Interviewer: The target is a bacterial PAS domain S-box protein, with this sequence: MSLFEVDLEFQQFRNSGEFYKQVFNSSVLPIIIHDMYFNIIDVNDKAISEFGYSKEEFLKLQIFDLHAESEIRNSLEVLEKMKKKDSLTVNTLFKRKDGSLFSAEATPCKINFKSSAFIHVHLQKIKTQD

The starting nanobody is: QWQLVESGGGLVQAGGSLRLSCTASGFTISLFSTGWYRQTAGNEREWVAFITRGGNTAYADSVKGRFTISRDNAKNTVYLQMNSLKPEDTAVYYCAAAGKDEDGGEHWGQGTPVTVSS

Structure prediction before any mutation:
């Protein structure tokens, strides 16, 4: 499957099903979908508002660009575990476009679509005492 | 065709330095996250250093403060500067890139051996 064909399939996925779009964007939690090679392929409106990237900017990123630099090692380890697990939950530190940080409980879940696997992540922000 | 080629390995005395290079041909390295991994005989590969597509870096505890990963986009090359080398750094070093392209989004080099003598 060529890179052009893969990109077209993801555009059709994002554009299919008006109910999917409503559920995805009505969530009170930020949601990010990325592939097994870390490329971000979709985000909901809450993710856009929380991180400060536009959707077009998000689609140029990998998931590591959303983590604080201190958490990249842990993110790599989680993604390795996701090769063999359907889901897990971790607390980690995320970085916004403006460089500010926030803590959240991330819940990556594996989705199988056709012959490919994807990771759906929702974030629940953790309020810290600092 | 798509390739990653490592170079710069060799024999060095403990306390010495080496710079490994990982040059991509057939694809643009800056569109990928790139890591250095190492392997000794009979053991699994372990990651050593990682640079994200956006330029952020991470290191294994065993090399932090001694090794530096960097990227030169004009040369399509990722480097690993290894300082204060120890005999336990002896391994075959591999570079790997992950991202989006026609070949499934993951590329590995063939490895470059590093030997650190005591």
């Amino acid at each position: 499957m060529s890179l052009f064909e893969v990109d077209l399939e993801f555009q059709q996925f994002r554009n299919s099903g008006e109910f999917y779009k409503q559920v995805f964007n009505s969530s009170v939690l930020p949601i990010i979908i990325h592939d097994m090679y870390f490329n971000i392929i979709d985000v909901n409106d809450k993710a856009i508002s929380e991180f400060g990237y536009s959707k077009e900017e998000f689609l140029k990123l990998q998931i590591f660009d959303l983590h604080a630099e201190s958490e990249i090692r842990n993110s790599l380890e989680v993604l390795e575990k996701m090769k063999k697990k359907d889901s897990l939950t971790v607390n980690t530190l995320f970085k916004r476009k403006d460089g500010s940080l926030f803590s959240a409980e991330a819940t990556p879940c594996k989705i199988n679509f056709k012959s490919s696997a994807f990771i759906h992540v929702h974030l629940q922000k953790i309020k810290t005492q600092d | 065709q798509w390739q990653l080629v490592e170079s710069g390995g060799g024999l060095v005395q403990a306390g010495g330095s080496l710079r490994l290079s990982c040059t991509a041909s057939g694809f643009t390295i800056s569109l990928f996250s790139t890591g250095w991994y190492r392997q000794t005989a009979g053991n699994e590969r372990e990651w050593v250093a990682f640079i994200t597509r956006g330029g952020n870096t991470a290191y294994a505890d065993s090399v932090k403060g001694r090794f530096t990963i960097s990227r030169d986009n004009a040369k399509n090359t990722v480097y690993l500067q290894m300082n204060s080398l120890k005999p336990e750094d002896t391994a075959v070093y591999y570079c790997a890139a992950a991202g989006k392209d026609e070949d499934g989004g993951e590329h590995w080099g063939q490895g470059t051996p590093v030997t650190v003598s005591s």

Designer: Every structure and outcome here is a computed prediction, and none has been tested by experiment.

Interviewer: With residues numbered sequentially along each chain, the first swap in the binder is Ala98Trp, in CDR3. What happens?

Designer: The modelled interaction gets much stronger. Alanine touches target Phe38, and its backbone hydrogen-bonds to target Gln62. Tryptophan keeps both contacts and also reaches target Tyr37. A broad ring probably covers this aromatic patch in a way a methyl group cannot. This design becomes the template, the best so far, on which new swaps are made.

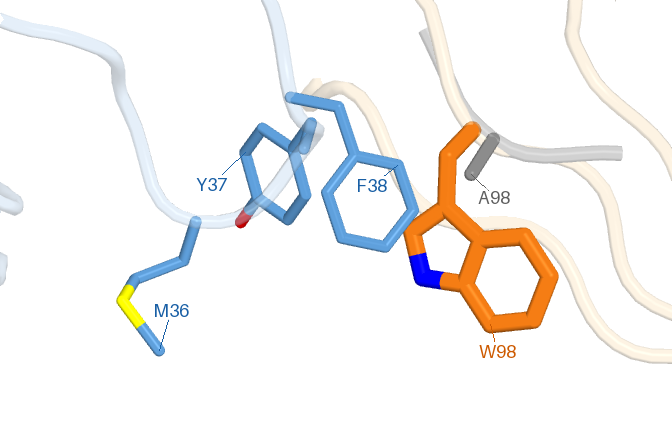
Ala98Trp beside target Met36, Tyr37 and Phe38, with the old side chain gray, the new one orange and target residues blue. Dashes in these pictures mark polar contacts in a single prediction; some don't hold up in repeat predictions, and the text doesn't count them.

Interviewer: What about Gly54Arg and Ala58Val in CDR2, with Lys100Arg and Gly105Asn in CDR3?

Designer: Together they strengthen the modelled interaction, and all four enter the template. Arg54 forms a salt bridge with target Asp65, where glycine has no lasting contact. Val58 adds target Arg73 to alanine's contact with Ile72. Like lysine, Arg100 lies against target Asn39 and hydrogen-bonds to the Leu59 backbone, but it also bonds to the Ile40 backbone. Asn105 rests on target Tyr37, which glycine only grazes.

Elsewhere, the binder's own Tyr37 gains a hydrogen bond to target Glu80, binder Glu44 pairs with target Lys84, and binder Phe50 reaches target Phe38, while binder Thr52 leaves target Ile72. No single swap can take the credit.

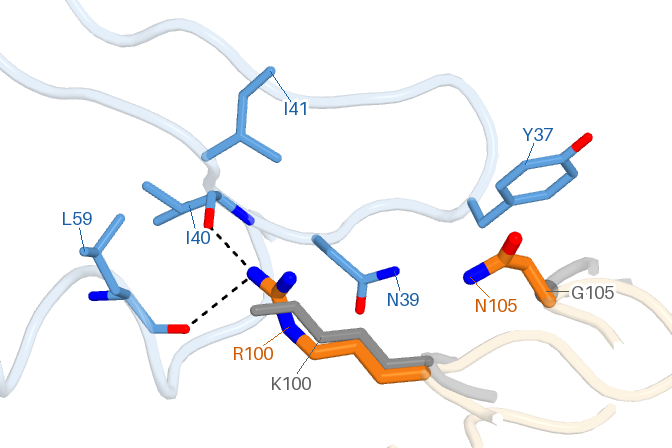
Lys100Arg and Gly105Asn with target Tyr37, Asn39, Ile40 and Leu59.

Interviewer: How do Gly99Val, Arg100His and Asn105Tyr fare, all in CDR3?

Designer: The modelled interaction is far weaker, and the binder has no reliable placement. In the template, the Gly99 backbone hydrogen-bonds to target Asn39. Valine may strain that stretch of loop, and histidine may fall short of the target backbone that arginine reaches, but there are no trustworthy new contacts to confirm either idea.

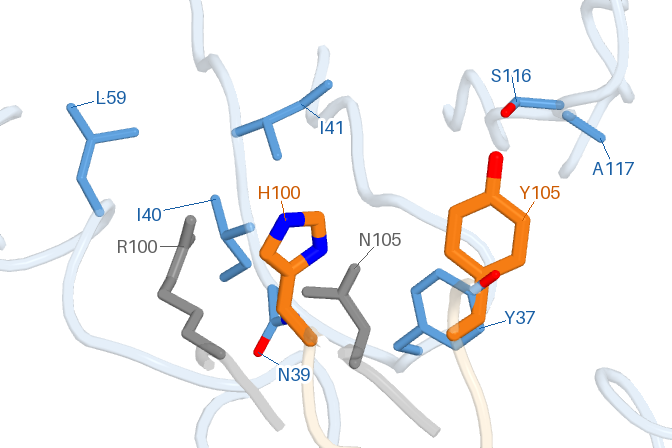
Asn105Tyr and Arg100His laid onto the template's pose, near target Tyr37, Asn39, Ile40 and Leu59.

Interviewer: And Arg53Ser and Tyr59Asn in CDR2, plus Gly99Glu?

Designer: That round weakens the modelled interaction sharply and leaves the pose uncertain. The template's Arg53 hydrogen-bonds to the backbone of target Lys60, leans on Gln62 and forms a salt bridge with Asp65. A short, neutral serine is unlikely to do all that. The other swaps could also disturb the binder's backbone bonds to target Arg73 and Asn39.

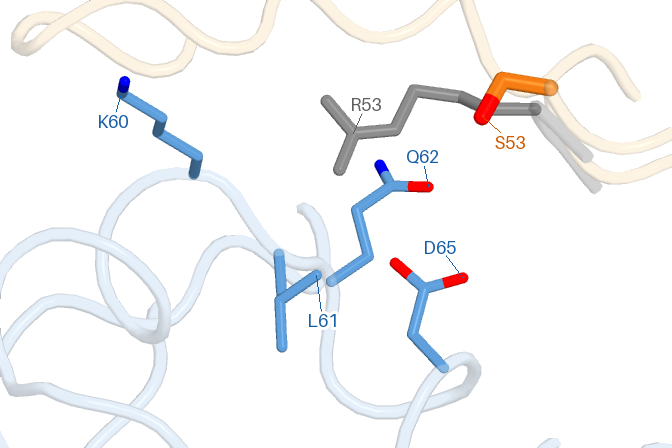
Arg53Ser with target Lys60, Leu61, Gln62 and Asp65.

Interviewer: Next come Arg53Phe, Arg54Ser, Gly99Ser and Arg100Lys. What is the result?

Designer: A much weaker modelled interaction, with no dependable pose. The CDR2 swaps remove the positive charges that pair with target Asp65, which is a plausible cause. The CDR3 swaps alter the loop beside target Asn39 at the same time, so the effects cannot be separated.

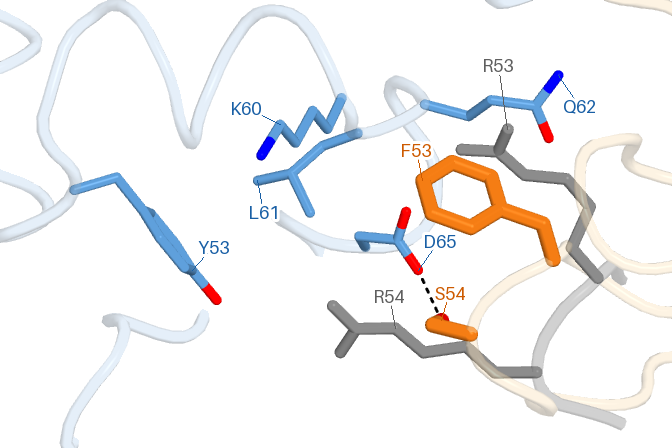
Arg53Phe and Arg54Ser with target Tyr53, Lys60, Leu61, Gln62 and Asp65.

Interviewer: What does Asn56Ser do on its own in CDR2?

Designer: The modelled interaction is essentially unchanged. Asparagine sits against target Ile72, whereas serine hydrogen-bonds to target Glu69. It looks like an even trade of packing for a polar contact. The template keeps Asn56.

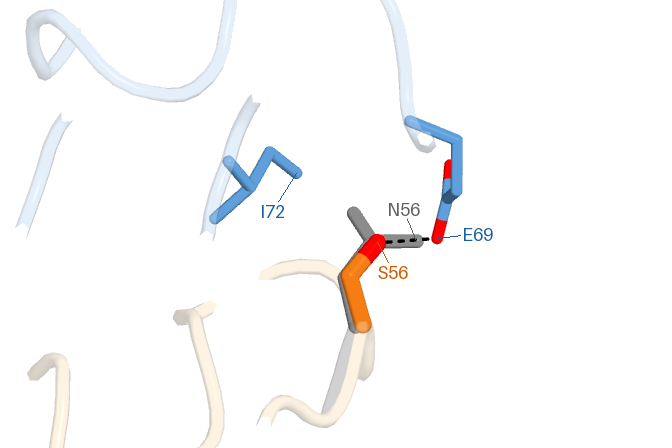
Asn56Ser with target Glu69 and Ile72.

Interviewer: Suppose Ser33Gly in CDR1 comes with Arg100Lys, Asn105Leu and Glu106Ser in CDR3?

Designer: Then the modelled interaction gets far weaker, and the binder cannot be placed with confidence. Glycine lacks the hydroxyl that Ser33 offers to target Gln62. The template's Asn105 and Glu106 both lie against target Tyr37, and lysine has fewer hydrogen-bond donors than Arg100, so several losses may add up.

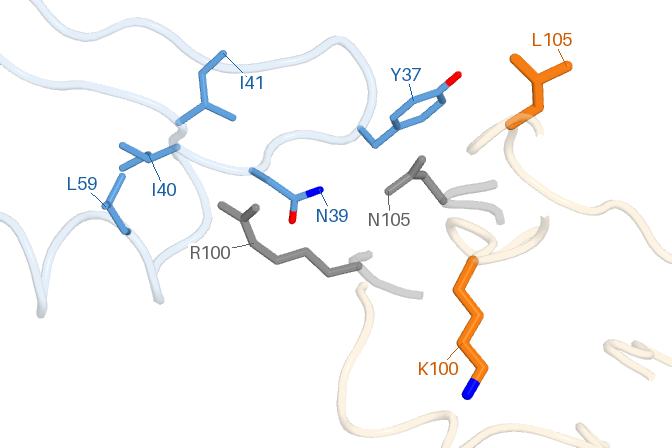
Arg100Lys and Asn105Leu laid onto the template's pose, near target Tyr37, Asn39, Ile40 and Leu59.

Interviewer: How about Thr57Pro in CDR2, with Glu102Gly and Asn105Gly in CDR3?

Designer: They weaken the modelled interaction greatly, and the contacts explain little of it. Binder positions 57 and 102 have no persistent contact before or after, while Gly105 gives up most of asparagine's contact with target Tyr37. Proline might distort CDR2, or the added glycines might make CDR3 too flexible.

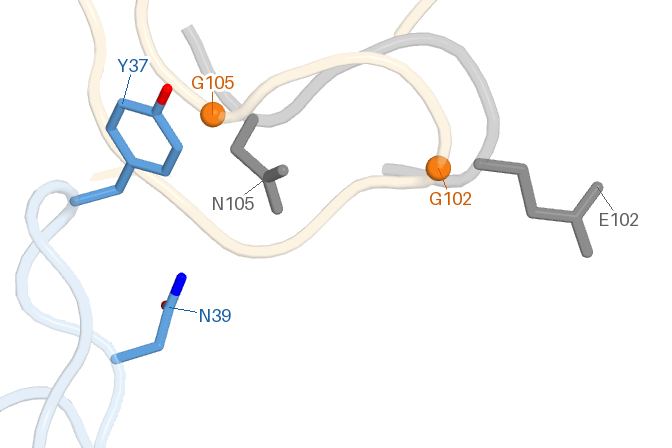
Asn105Gly and Glu102Gly with target Tyr37 and Asn39.

Interviewer: What follows from Ser33Trp, Arg54His, Tyr59Gln and Arg100Thr, spread over all three loops?

Designer: The modelled interaction becomes much weaker, without a credible pose. Tryptophan may be too bulky for the spot where serine bonds to target Gln62. Histidine, usually neutral, is a poor substitute in the salt bridge to target Asp65, and threonine probably cannot span the distance to the backbone of target Ile40 and Leu59.

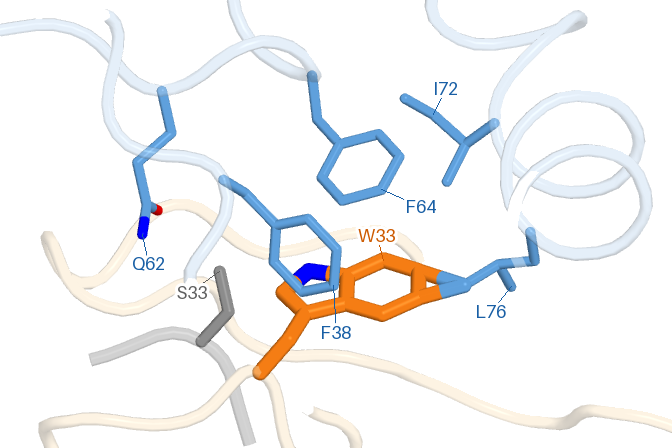
Ser33Trp with target Phe38, Gln62, Phe64, Ile72 and Leu76.

Interviewer: And Arg100Leu alone?

Designer: That one swap makes the modelled interaction far weaker, and no reliable pose remains. Leucine offers hydrophobic surface, but its side chain cannot donate the hydrogen bonds that arginine makes to the backbone of target Ile40 and Leu59. Since nothing else changes, the loss belongs to this position, and I infer that those bonds help anchor CDR3.

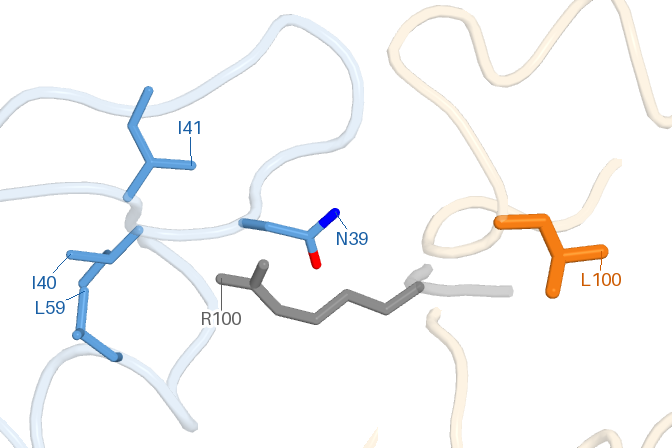
Arg100Leu laid onto the template's pose, near target Asn39, Ile40, Ile41 and Leu59.

Interviewer: Where do Thr52Phe, Arg53Leu and Val58Ile in CDR2 lead, together with Gly99Gln?

Designer: To a much weaker modelled interaction and an unsettled placement. In the template, Thr52 already touches target Phe64, and Val58 touches target Ile72 and Arg73, so larger side chains may crowd the surface. Leucine also lacks the polar end that Arg53 uses, and glutamine may restrict the backbone at binder position 99.

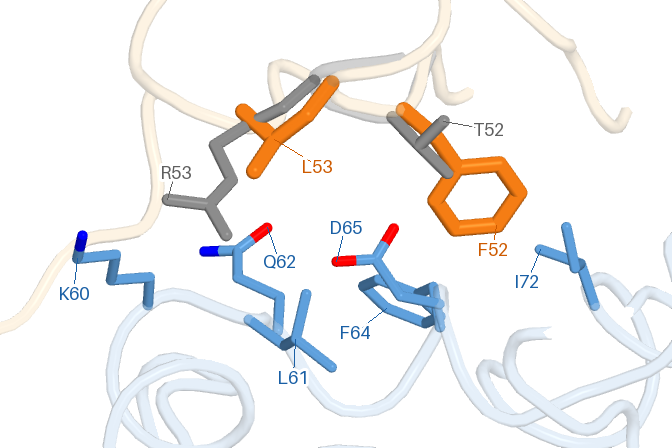
Arg53Leu and Thr52Phe laid onto the template's pose, near target Lys60, Gln62, Phe64 and Asp65.

Interviewer: What happens with Asn56Ser, Thr57Ala and Trp98Phe?

Designer: The modelled interaction gets stronger, and this becomes the template. Ser56 again trades target Ile72 for a hydrogen bond to Glu69. Binder position 57 still has no steady partner. Phe98 keeps tryptophan's contacts with target Tyr37 and Phe38 and its backbone bond to Gln62, while binder Tyr37 loses its bond to target Glu80.

These contacts don't explain the gain. Asn56Ser is neutral alone, so a better fit of the smaller ring or an indirect effect of Ala57 is possible, but neither is isolated.

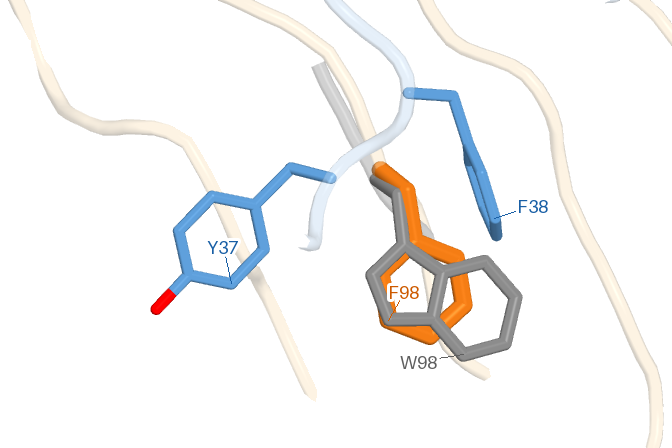
Trp98Phe with target Tyr37 and Phe38.

Interviewer: On that template, what do Arg54Leu, Tyr59Asn and Gly99Tyr do?

Designer: They leave the modelled interaction far weaker. Leu54 still touches target Asp65 but loses the salt bridge, although it also removes a positive charge near target Lys95. Asn59 preserves the backbone bond to target Arg73. Tyr99 loses glycine's bond to target Asn39 and only brushes the surface. Binder Asn105 comes off target Tyr37, while binder Ser33 gains a backbone bond to target Gln62. The missing salt bridge and a disturbed CDR3 are the likelier causes.

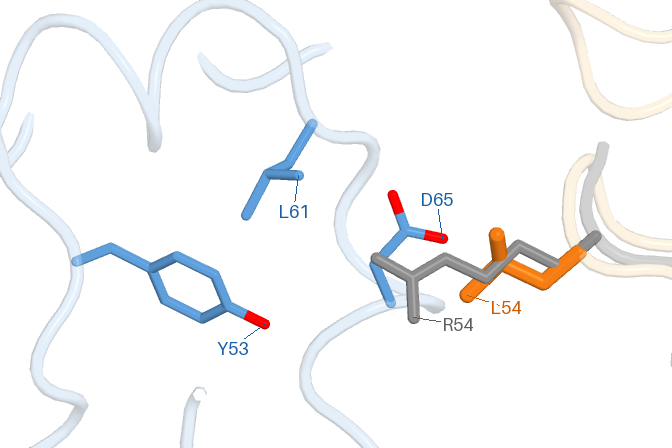
Arg54Leu with target Tyr53, Leu61 and Asp65.

Interviewer: Take Ser30Arg and Thr34Ser in CDR1, with Arg54Gly and Ala57Thr. How does that compare?

Designer: It gives a weaker modelled interaction. Binder positions 30, 34 and 57 make no lasting contact in either form. Gly54 gives up both the packing and the salt bridge with target Asp65, and the binder's framework Trp47 loses touch with target Glu80. Losing Arg54 is the most direct explanation, though the other swaps could act indirectly.

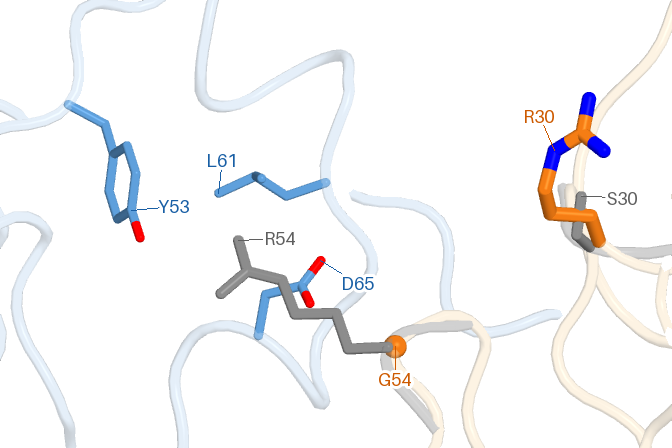
Arg54Gly and Ser30Arg with target Tyr53, Leu61 and Asp65.

Interviewer: What about Ser33Met, Tyr59Asp, Asn105Arg and Glu106Trp?

Designer: The modelled interaction weakens greatly despite new contacts. Asp59 adds a salt bridge to target Arg73, and Trp106 adds a backbone bond to target Tyr37, which Arg105 now hardly reaches. Met33 exchanges serine's bond to target Gln62 for packing against Phe64 and Leu76. Meanwhile, binder Phe50 loses target Phe38 and Phe64, and binder Thr52 also loses Phe64. Methionine may be displacing its neighbours from a patch they already cover well.

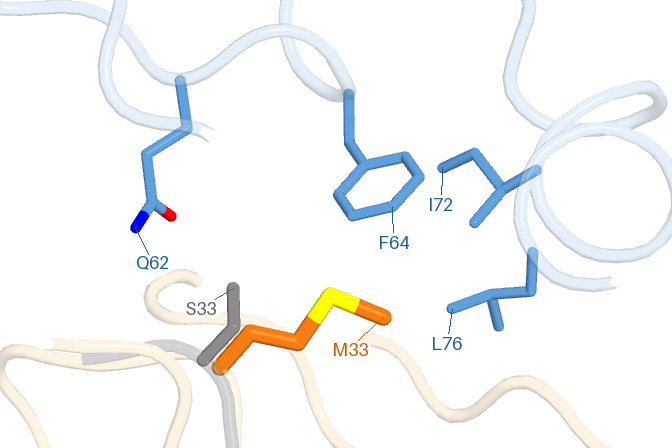
Ser33Met with target Gln62, Phe64, Ile72 and Leu76.

Interviewer: And the combination of Arg54Gly, Ser56Asn and Phe98Trp?

Designer: Here the modelled interaction is much weaker. Gly54 loses target Asp65, Asn56 rests against target Glu69 and Ile72 without serine's hydrogen bond, and Trp98 has the same partners as phenylalanine. The drop is larger than in the other round with Arg54Gly, which suggests that Ser56, Phe98 or both matter in this setting, though the accompanying swaps differ.

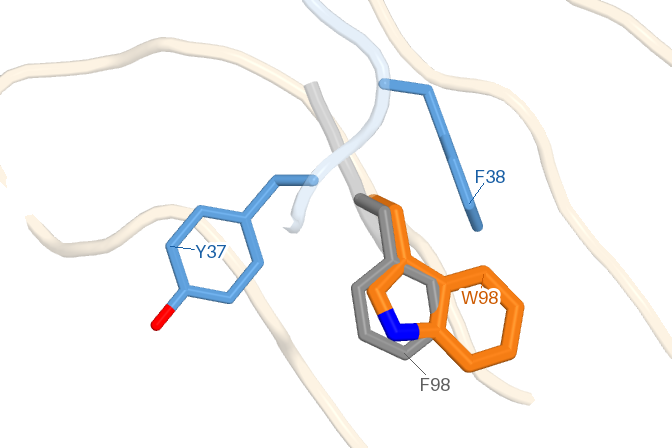
Phe98Trp with target Tyr37 and Phe38.

Interviewer: How does CDR2 respond to Phe50Leu, Arg53Tyr, Arg54Met and Ser56Lys?

Designer: With a large weakening of the modelled interaction. Leu50 retains the contacts with target Phe38, Phe64 and Leu76. Tyr53 hydrogen-bonds to target Asp65 but loses the Lys60 backbone, and Met54 only skims Asp65, so neither salt bridge survives. Lys56 touches target Ile72 instead of bonding to Glu69, and binder Trp47 loses target Glu80. Neutral contacts seem a poor replacement for charge pairing here.

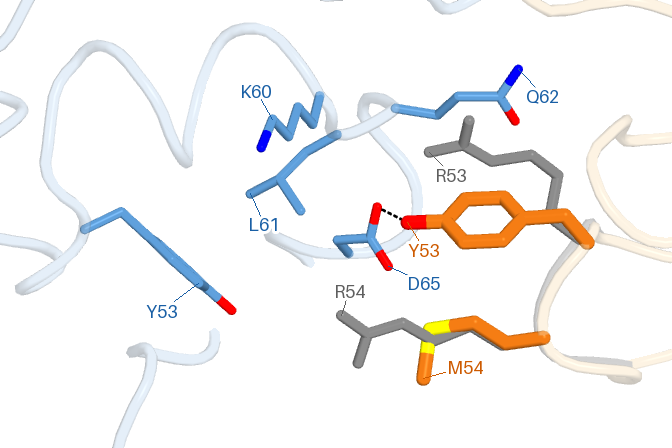
Arg53Tyr and Arg54Met with target Tyr53, Lys60, Leu61, Gln62 and Asp65.

Interviewer: What comes of Arg53Glu, Val58Ala, Gly99Glu and Arg100His?

Designer: The modelled interaction gets far weaker, and the pose is too uncertain to read. Glu53 would put a negative charge near target Asp65, probably turning attraction into repulsion. Ala58 offers less surface to target Ile72 and Arg73, and the CDR3 swaps may upset the hydrogen bonds around target Asn39.

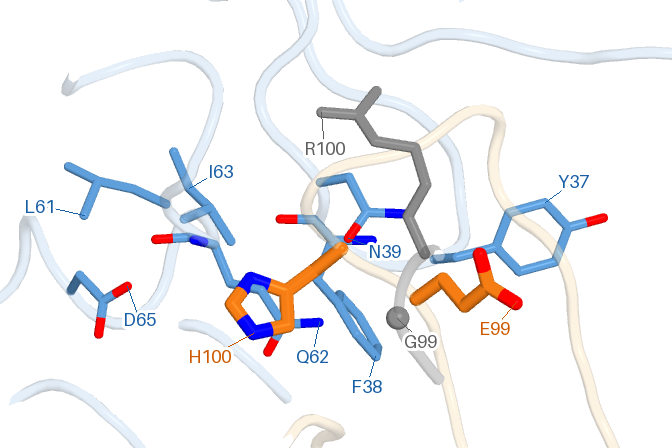
Arg100His and Gly99Glu laid onto the template's pose, near target Tyr37, Phe38, Asn39 and Gln62.

Interviewer: Which design is best overall?

Designer: The template formed by Asn56Ser, Thr57Ala and Trp98Phe. Relative to the start it carries Gly54Arg, Asn56Ser, Thr57Ala, Ala58Val, Ala98Phe, Lys100Arg and Gly105Asn. Its modelled interaction is much stronger than the starting design's, and its interface is predicted with confidence.

Its sequence is: QWQLVESGGGLVQAGGSLRLSCTASGFTISLFSTGWYRQTAGNEREWVAFITRRGSAVYADSVKGRFTISRDNAKNTVYLQMNSLKPEDTAVYYCAAFGRDEDGNEHWGQGTPVTVSS

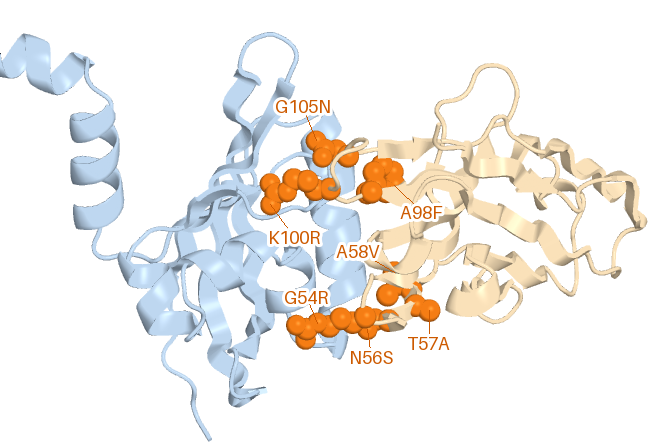
The whole final complex, with the target pale blue, the binder pale orange and side chains that differ from the start as orange spheres.

Interviewer: So what does this target want from a binder?

Designer: In CDR3, the predictions favor an aromatic ring at 98 against target Tyr37 and Phe38, and arginine at 100 reaching the backbone of target Ile40 and Leu59. Single swaps support both. Combined swaps also point to keeping binder Gly99 beside target Asn39, and binder Asn105 and Glu106 against target Tyr37.

In CDR2, again on combined evidence, they favor arginines at 53 and 54 facing target Asp65. Binder Phe50, Thr52 and Val58 cover the hydrophobic surface around target Phe64, Ile72 and Leu76. Small, polar serines suit binder positions 33 and 56, bonding to target Gln62 and Glu69. The framework contributes too, with Trp47 lying along the target helix from Arg73 to Glu80, and binder Glu44 and Asp61 pairing with target Lys84 and Arg73.

The predictions disfavor leucine at binder position 100, and designs that remove the positive charges near target Asp65, put bulk at binder position 33 or give 99 a side chain. New contacts appear to be of little use when they come at the cost of existing packing.